# Fitting a nanobody to a bacterial DUF4143 domain

A phenylalanine in a loop near the N-terminus marks this site on a bacterial DUF4143 domain-containing protein. Beside it lie strands rich in hydrophobic side chains and a short C-terminal helix. The binder is a 123-residue nanobody. All structures and shifts in binding here come from computation, with nothing measured in a laboratory.

Target sequence: MRNRSGFIVGIEVKASATVTTADFKGLHKLAAACKSRFSIGLVLYDHDKIIPFGDRLYAAPVSAIWH

Starting nanobody: QVQLQESGGGLVQAGGSLRLSCTTSGLTSGLIAVSWFRQAPGEEREFVGAIVKVIDRTDYADSVKGRFTISRDNAKNTFYLQMNSLKTEDTAVYYCAAIRLPGYTGFFEPDYWGQGTQVTVSS

Here is the predicted structure of the unmutated complex.
Amino acid sequence: MRNRSGFIVGIEVKASATVTTADFKGLHKLAAACKSRFSIGLVLYDHDKIIPFGDRLYAAPVSAIWH
Amino acid sequence: QVQLQESGGGLVQAGGSLRLSCTTSGLTSGLIAVSWFRQAPGEEREFVGAIVKVIDRTDYADSVKGRFTISRDNAKNTFYLQMNSLKTEDTAVYYCAAIRLPGYTGFFEPDYWGQGTQVTVSS
């Protein structure tokens, strides 16, 4: 059994209320480069919905940081 | 001033259970995730599990999956690690750690760490 030594979160902040697949291209490339080191990727945006965008990728409300 | 404080460690027999707490202060805004790590003497620190607060999702190391559960109590600014079916191999100092919202895009590891709490599992 292999032990994992780290927990890495990719984070992008977007000043918009909309998110598309294109907004995750940078996180996808970084995740591929990091391989098993990559834990989860987030685009924080100006809306109130959590939206999954594939495996380990989410759009999440920037306002959620206040809860 | 960001502070994390673990508590709830102790001595427990194999097969037993223990709940650790991580009380956070100065993290009322900007908290992205809280993670648990552990380190046994002479070994490197290893990831145990995490909760990504902004999407309320948990992730666990394979060695603890199914036995450990992370939860939170927002009213108390506290995160919990419920450890069931404990094994002697789980003996370690357990740390909670946090990621805050950064001012820029990138990859981030926890920047803020507690002092740790000892868990000892006897056979």

Numbering runs sequentially along each chain rather than following an antibody scheme. Each step swaps residues in the binding loops (CDRs) of the best design so far and is compared with that design.

## Step 1

What does Ile99→Tyr/Phe108→Glu/Pro110→Met do in CDR3?

Result: The variant ranks worse and is dropped. It yields no reliable model of the complex. Beforehand, Ile99 rests on target Phe7 and Val9, Phe108 covers target Ile11, and Pro110 grazes target Phe7. Added bulk or a charge may suit this greasy surface poorly, but no single swap can be blamed.

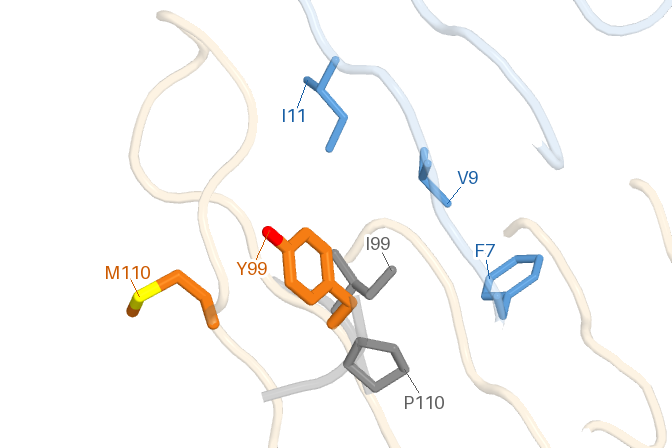
Ile99→Tyr and Pro110→Met are laid onto the earlier pose near target Phe7, Val9 and Ile11, with old side chains gray, new ones orange and target residues blue. These views use one predicted model apiece and draw its polar contacts as dashes; the text counts only contacts that most of the models share.

## Step 2

How does Ser29→Asn/Val52→Ala/Phe108→Tyr fare?

Result: Predicted binding is about the same, so the starting design stays. Asn29 touches target Trp66 as serine does, while the shorter Ala52 nearly loses target Ile40. Tyr108 keeps both the backbone hydrogen bond to target Val9 and the contact with target Ile11.

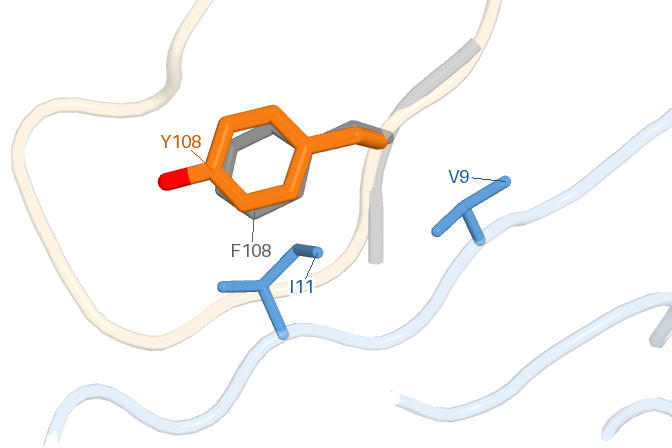
Phe108→Tyr is shown with target Val9 and Ile11.

## Step 3

What follows from Pro102→Glu/Phe108→Leu/Pro110→Val?

Result: The ranking hardly moves, and the swaps are not kept. Glu102 gives up proline's contact with target Ile11, while Val110 sits closer against target Phe7. Leu108 preserves phenylalanine's contacts, suggesting that this position can manage without a ring.

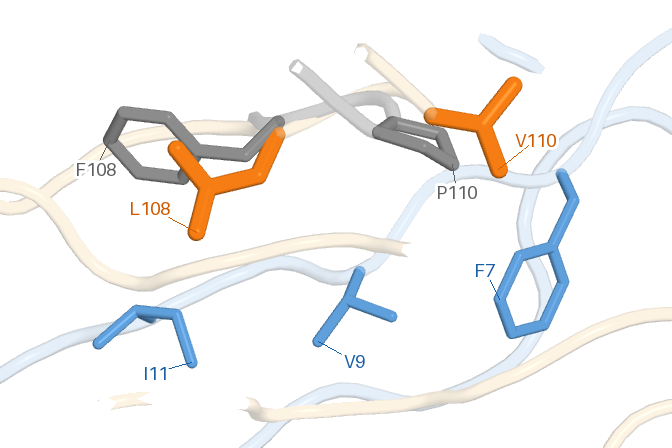
Phe108→Leu and Pro110→Val appear with target Phe7, Val9 and Ile11.

## Step 4

How does Ile32→Gln/Val54→Asp/Leu101→Tyr compare?

Result: It is predicted to bind far worse and is discarded. The complex cannot be modelled with confidence. In the starting design, Ile32 meets target Ile11, Val54 nestles among target Leu42, Ala60, Ala64 and Ile65, and Leu101 skims the surface. Polar replacements would shed water here with little in return, a plausible cause.

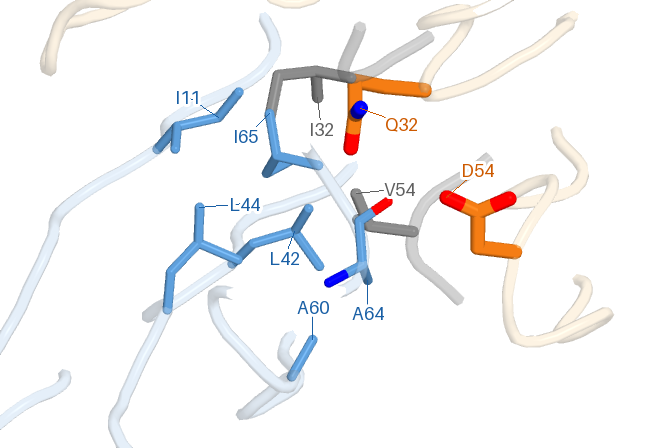
Val54→Asp and Ile32→Gln are shown with target Ile11, Leu42, Ala64 and Ile65.

## Step 5

What comes of Gly30→Arg/Val52→Ile/Phe107→Pro?

Result: These swaps are predicted to boost binding and are carried forward. In CDR1, Arg30 retains glycine's backbone hydrogen bond to target Ile65 and adds side-chain contact with it. In CDR2, the longer Ile52 reaches target Phe7 as well as Ile40. Phe107 spans target Ile8, Gly10, Leu30, Cys34 and Phe38, whereas Pro107 keeps only Leu30. Proline may compensate by stiffening CDR3, though the credit cannot be divided.

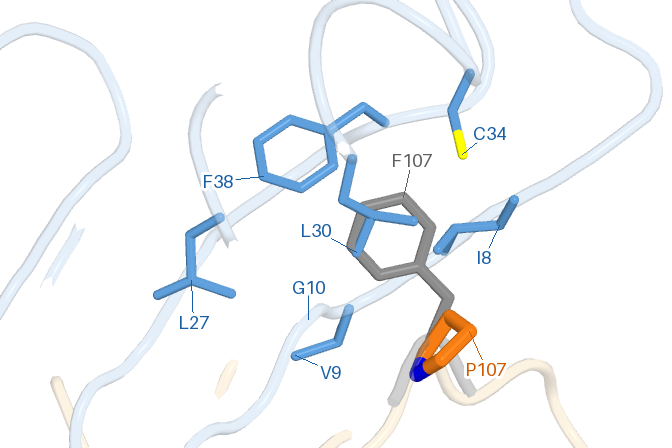
Phe107→Pro appears with target Ile8, Gly10, Leu30, Cys34 and Phe38.

## Step 6

What is the effect of Ser35→Arg/Ile55→Phe?

Result: The pair ranks far worse and is dropped. No dependable pose emerges. Little Ser35 lies against target Phe7, and Ile55 fits among target Ile40, Leu42, Ile50 and Tyr58. Either larger replacement could crowd its site.

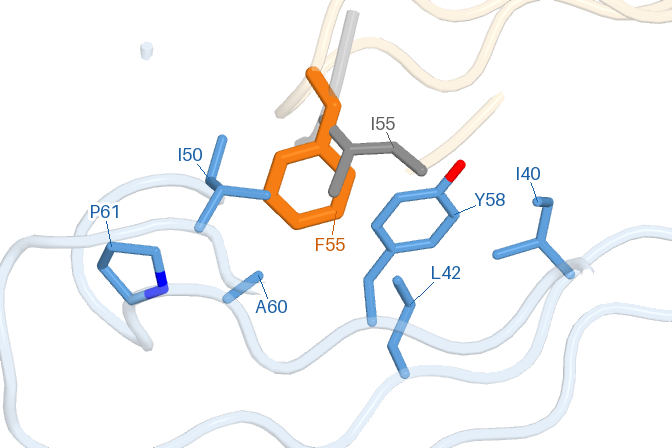
Ile55→Phe is laid onto the earlier pose beside target Ile40, Leu42, Ile50 and Tyr58.

## Step 7

What happens with Ile32→Val/Ile55→Val?

Result: Predicted binding stays roughly level, leaving the step 5 design in place. Val32 still meets target Ile11. Val55 lets go of target Ile40 and Ile50 but holds Leu42 and Tyr58. Both positions appear to tolerate a smaller hydrophobic residue.

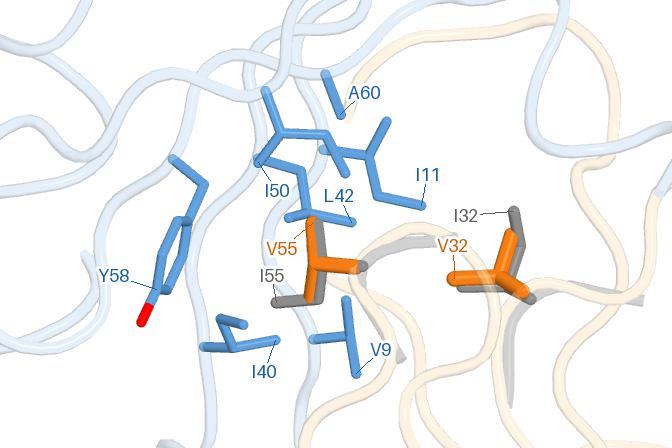
Ile55→Val and Ile32→Val are shown with target Ile11, Ile40, Leu42, Ile50 and Tyr58.

## Step 8

How does Lys53→Asn/Val54→Trp fare in CDR2?

Result: Predicted binding diminishes, and neither swap is kept. Asn53 loses lysine's faint touch on target His67. Trp54 adds target Ile11 and Leu44 to valine's contacts, but binder Arg30 stops pressing on target Ile65 and binder Leu101 leaves target Ile11. The large ring may be displacing its neighbors.

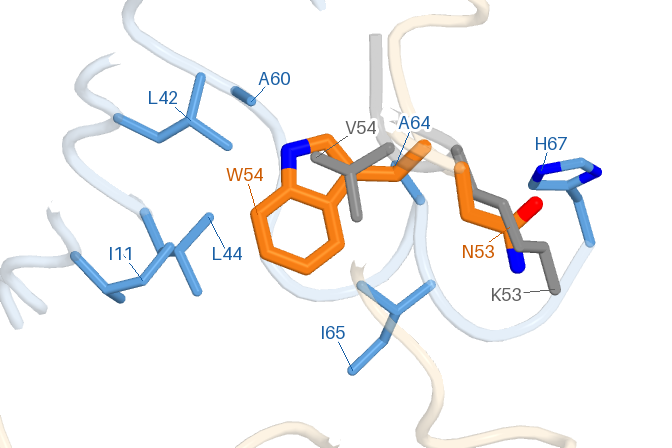
Val54→Trp and Lys53→Asn appear with target Ile11, Leu42, Leu44, Ile65 and His67.

## Step 9

What does Asp59→Trp/Glu109→Trp do?

Result: This variant ranks worse and is set aside. Asp59 forms a salt bridge with target Arg4 and a hydrogen bond with target Ser39, and tryptophan makes neither. Trp109 touches target Ile8 as glutamate does. Binder Glu43 now pairs with target Arg4, but binder Glu46 leaves target Asn3. The disrupted polar network is a likely cost.

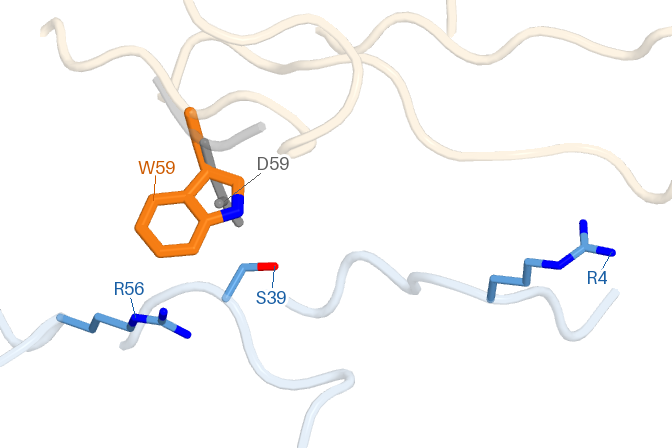
Asp59→Trp is shown with target Arg4, Ser39 and Arg56.

## Step 10

How does Leu31→Phe/Gly106→Pro/Pro110→Gly compare?

Result: The prediction is for far worse binding, so the swaps are dropped. The variant has no trustworthy pose. Gly106 makes a backbone hydrogen bond with target Ile11, which proline, rigid and lacking an amide hydrogen, could upset. Gly110 also removes the ring that rests on target Phe7, and Phe31 adds bulk where leucine just brushes target Ile65.

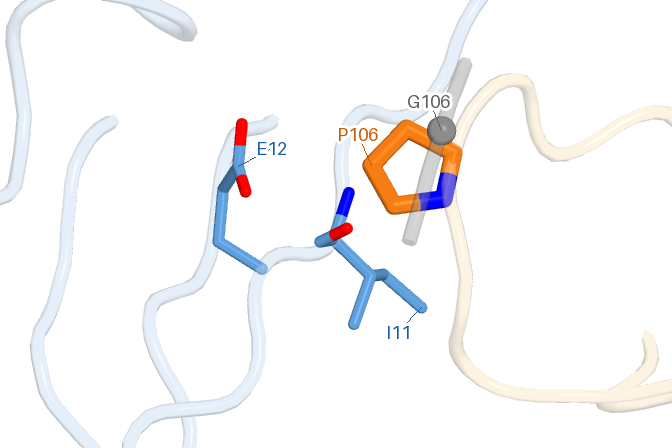
Gly106→Pro appears with target Ile11 and Glu12.

## Step 11

What follows from Ile32→Pro/Gly106→Met?

Result: It ranks worse and is not kept. Pro32 still touches target Ile11. Met106 preserves the backbone hydrogen bond and adds contact with target Gly10, Ile11 and Glu12, while binder Glu46 loses its hydrogen bond to target Asn3. The local contacts do not explain the decline; loop strain is one possibility.

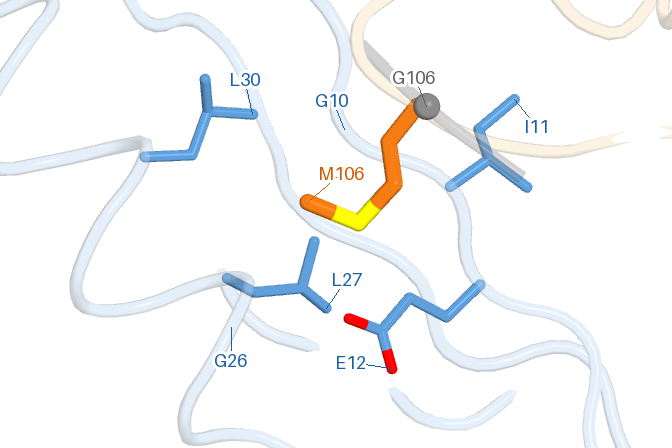
Gly106→Met is shown with target Gly10, Ile11 and Glu12.

## Step 12

What comes of Arg57→Lys/Thr105→Ala?

Result: The two designs rank about equally, and the step 5 design stays. Lys57 leans on target Tyr58 without arginine's hydrogen bond, and Ala105 keeps only a trace of threonine's contact with target Glu12. Neither interaction seems essential.

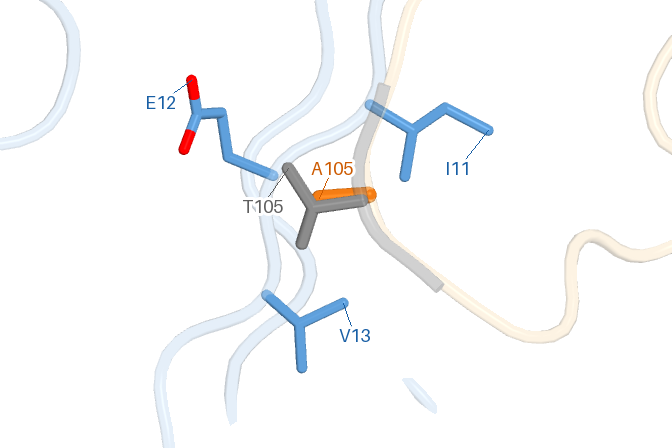
Thr105→Ala appears with target Ile11, Glu12 and Val13.

## Step 13

What happens with Pro102→Val/Phe108→Tyr?

Result: The design is predicted to bind far better, and both swaps are carried forward. The contacts do not reveal why. Neither proline nor valine at 102 holds the target steadily in this background, and Tyr108 repeats phenylalanine's contacts with target Val9 and Ile11. Tyr108 brings no net gain alongside other swaps in step 2, so its share is uncertain.

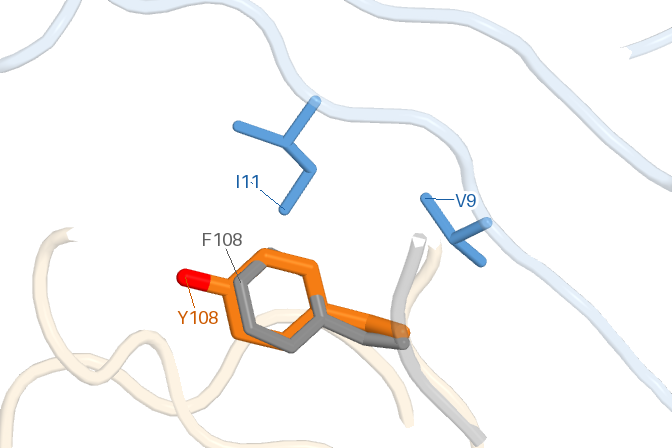
Phe108→Tyr is shown beside target Val9 and Ile11.

## Step 14

How does Ile55→Ala/Tyr104→Arg fare?

Result: It ranks better and becomes the best design so far. Ala55 keeps only target Leu42, while binder Arg57 gains contact with target Ile40, perhaps using the freed space. Arg104, like tyrosine, only grazes target Ile11. Either swap could account for the gain.

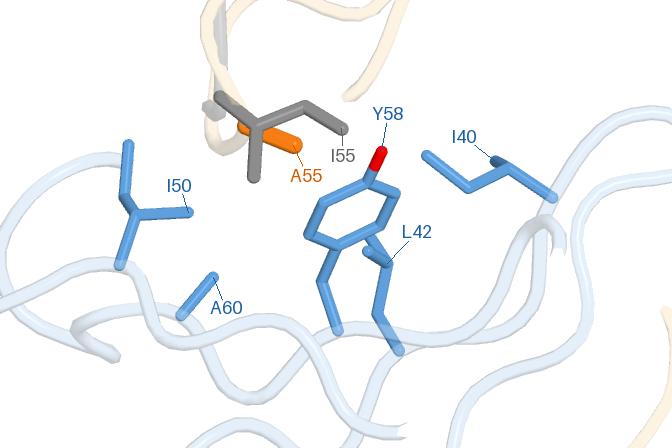
Ile55→Ala appears with target Ile40, Leu42, Ile50 and Tyr58.

## Step 15

What is the effect of Ala55→Asp/Tyr108→Arg?

Result: Binding is predicted to diminish sharply, and the pair is discarded. No convincing complex is obtained. Ala55 faces target Leu42 and Tyr108 covers target Ile11, so both swaps bring charge to hydrocarbon surfaces that probably cannot satisfy it.

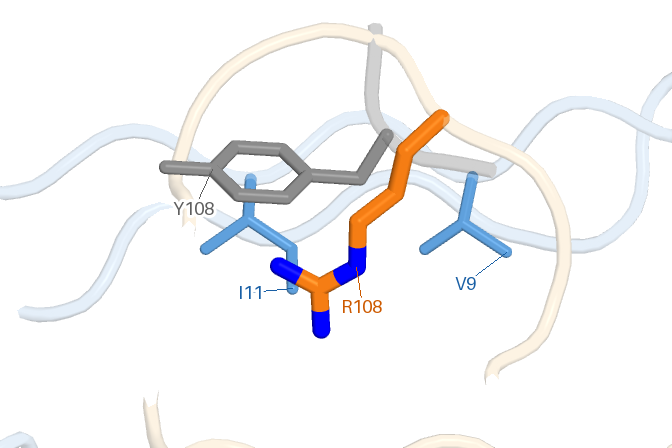
Tyr108→Arg is shown with target Val9 and Ile11.

## Step 16

What does Arg30→Thr/Leu101→Lys do?

Result: The variant is predicted to bind worse and is dropped. Thr30 loses the backbone hydrogen bond to target Ile65 and the contact with target Trp66. Leu101 rests on target Leu44 and Ile65, whereas Lys101 finds no lasting partner. Binder Val54 also leaves target Ile65, suggesting a looser hold on the terminal helix.

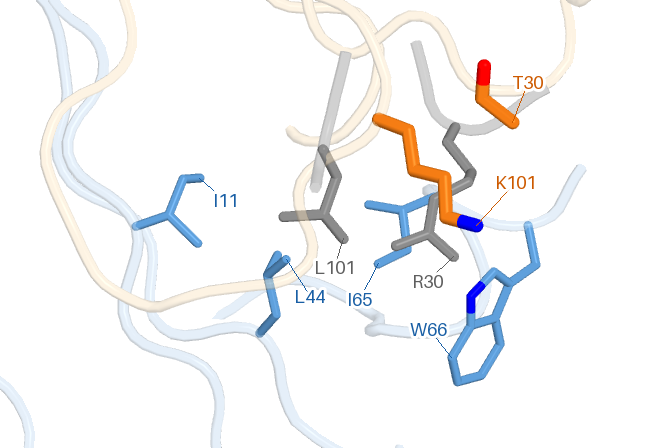
Leu101→Lys and Arg30→Thr appear with target Leu44, Ile65 and Trp66.

## Step 17

How does Leu31→Phe/Ile52→Leu compare?

Result: It ranks far worse and is not kept. The nanobody shifts, with Leu52 meeting target Tyr58 instead of Phe7 and Ile40. Phe31 loses leucine's light touch on target Ile65, and binder Arg30 releases that residue too. Isoleucine's branching may matter, but Phe31, also present in step 10, is equally suspect.

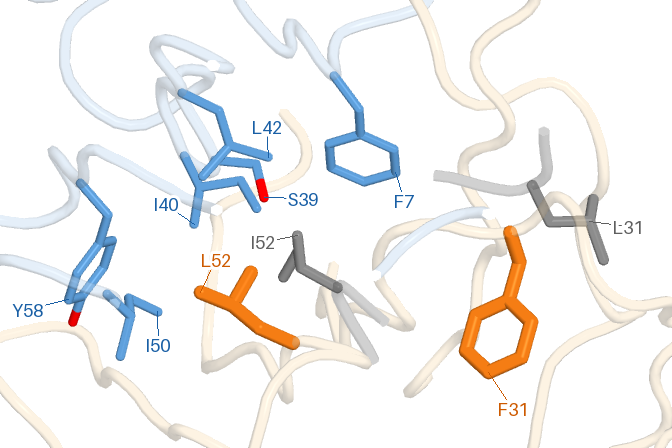
Ile52→Leu and Leu31→Phe are shown with target Phe7, Ile40 and Tyr58.

## Step 18

What follows from Arg30→Ser/Lys53→Ala/Tyr108→Arg?

Result: Predicted binding is far worse, and the swaps are dropped. The pose moves, and neither Ser30 nor Ala53 keeps its predecessor's contacts around target Ile65. Arg108 retains the backbone hydrogen bond to target Val9 and still touches target Ile11. Losing the helix may therefore matter as much as the added charge.

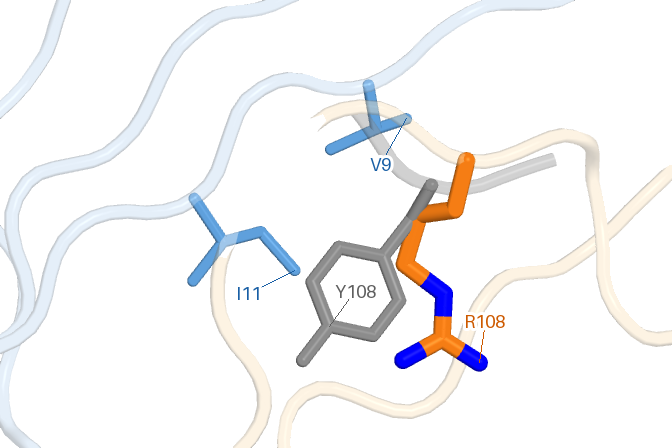
Tyr108→Arg appears beside target Val9 and Ile11.

## The best design

The step 14 design is the overall best. It carries Gly30→Arg/Val52→Ile/Ile55→Ala/Pro102→Val/Tyr104→Arg/Phe107→Pro/Phe108→Tyr and ranks far better than the start, with a confidently predicted interface.

Final nanobody: QVQLQESGGGLVQAGGSLRLSCTTSGLTSRLIAVSWFRQAPGEEREFVGAIIKVADRTDYADSVKGRFTISRDNAKNTFYLQMNSLKTEDTAVYYCAAIRLVGRTGPYEPDYWGQGTQVTVSS

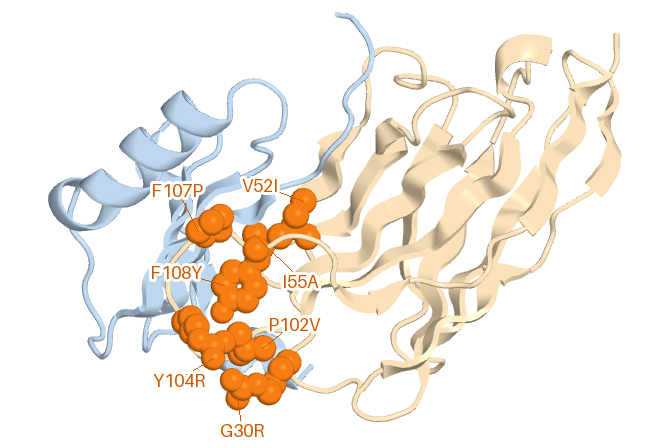
The whole final complex shows the target in pale blue, the binder in pale orange and side chains that differ from the start as orange spheres.

## What this target wants

The predictions favor a snug, largely hydrophobic cradle for target Phe7, built from binder Ala33, Ser35, Phe37, Phe47, Ala50, Ile52, Ile99 and Pro110. They favor CDR3 backbone pairing with target Ile11 and Val9 through Gly106 and position 108, where an uncharged side chain such as tyrosine fits.

Around target Ile65, the preferred binder residues are Arg30, with its backbone hydrogen bond, and the moderately sized hydrophobes Val54 and Leu101. A small nonpolar residue suits binder position 55, facing target Leu42. At the polar edge, binder Asp59 pairs with target Arg4 and Ser39.

The predictions discourage charge at binder positions 54, 55, 101 and 108, extra bulk at 31, 35, 54, 55 and 99, and replacing Asp59 or Gly106. Every step combines swaps, so these preferences remain inferences, and more contact alone does not ensure a better rank.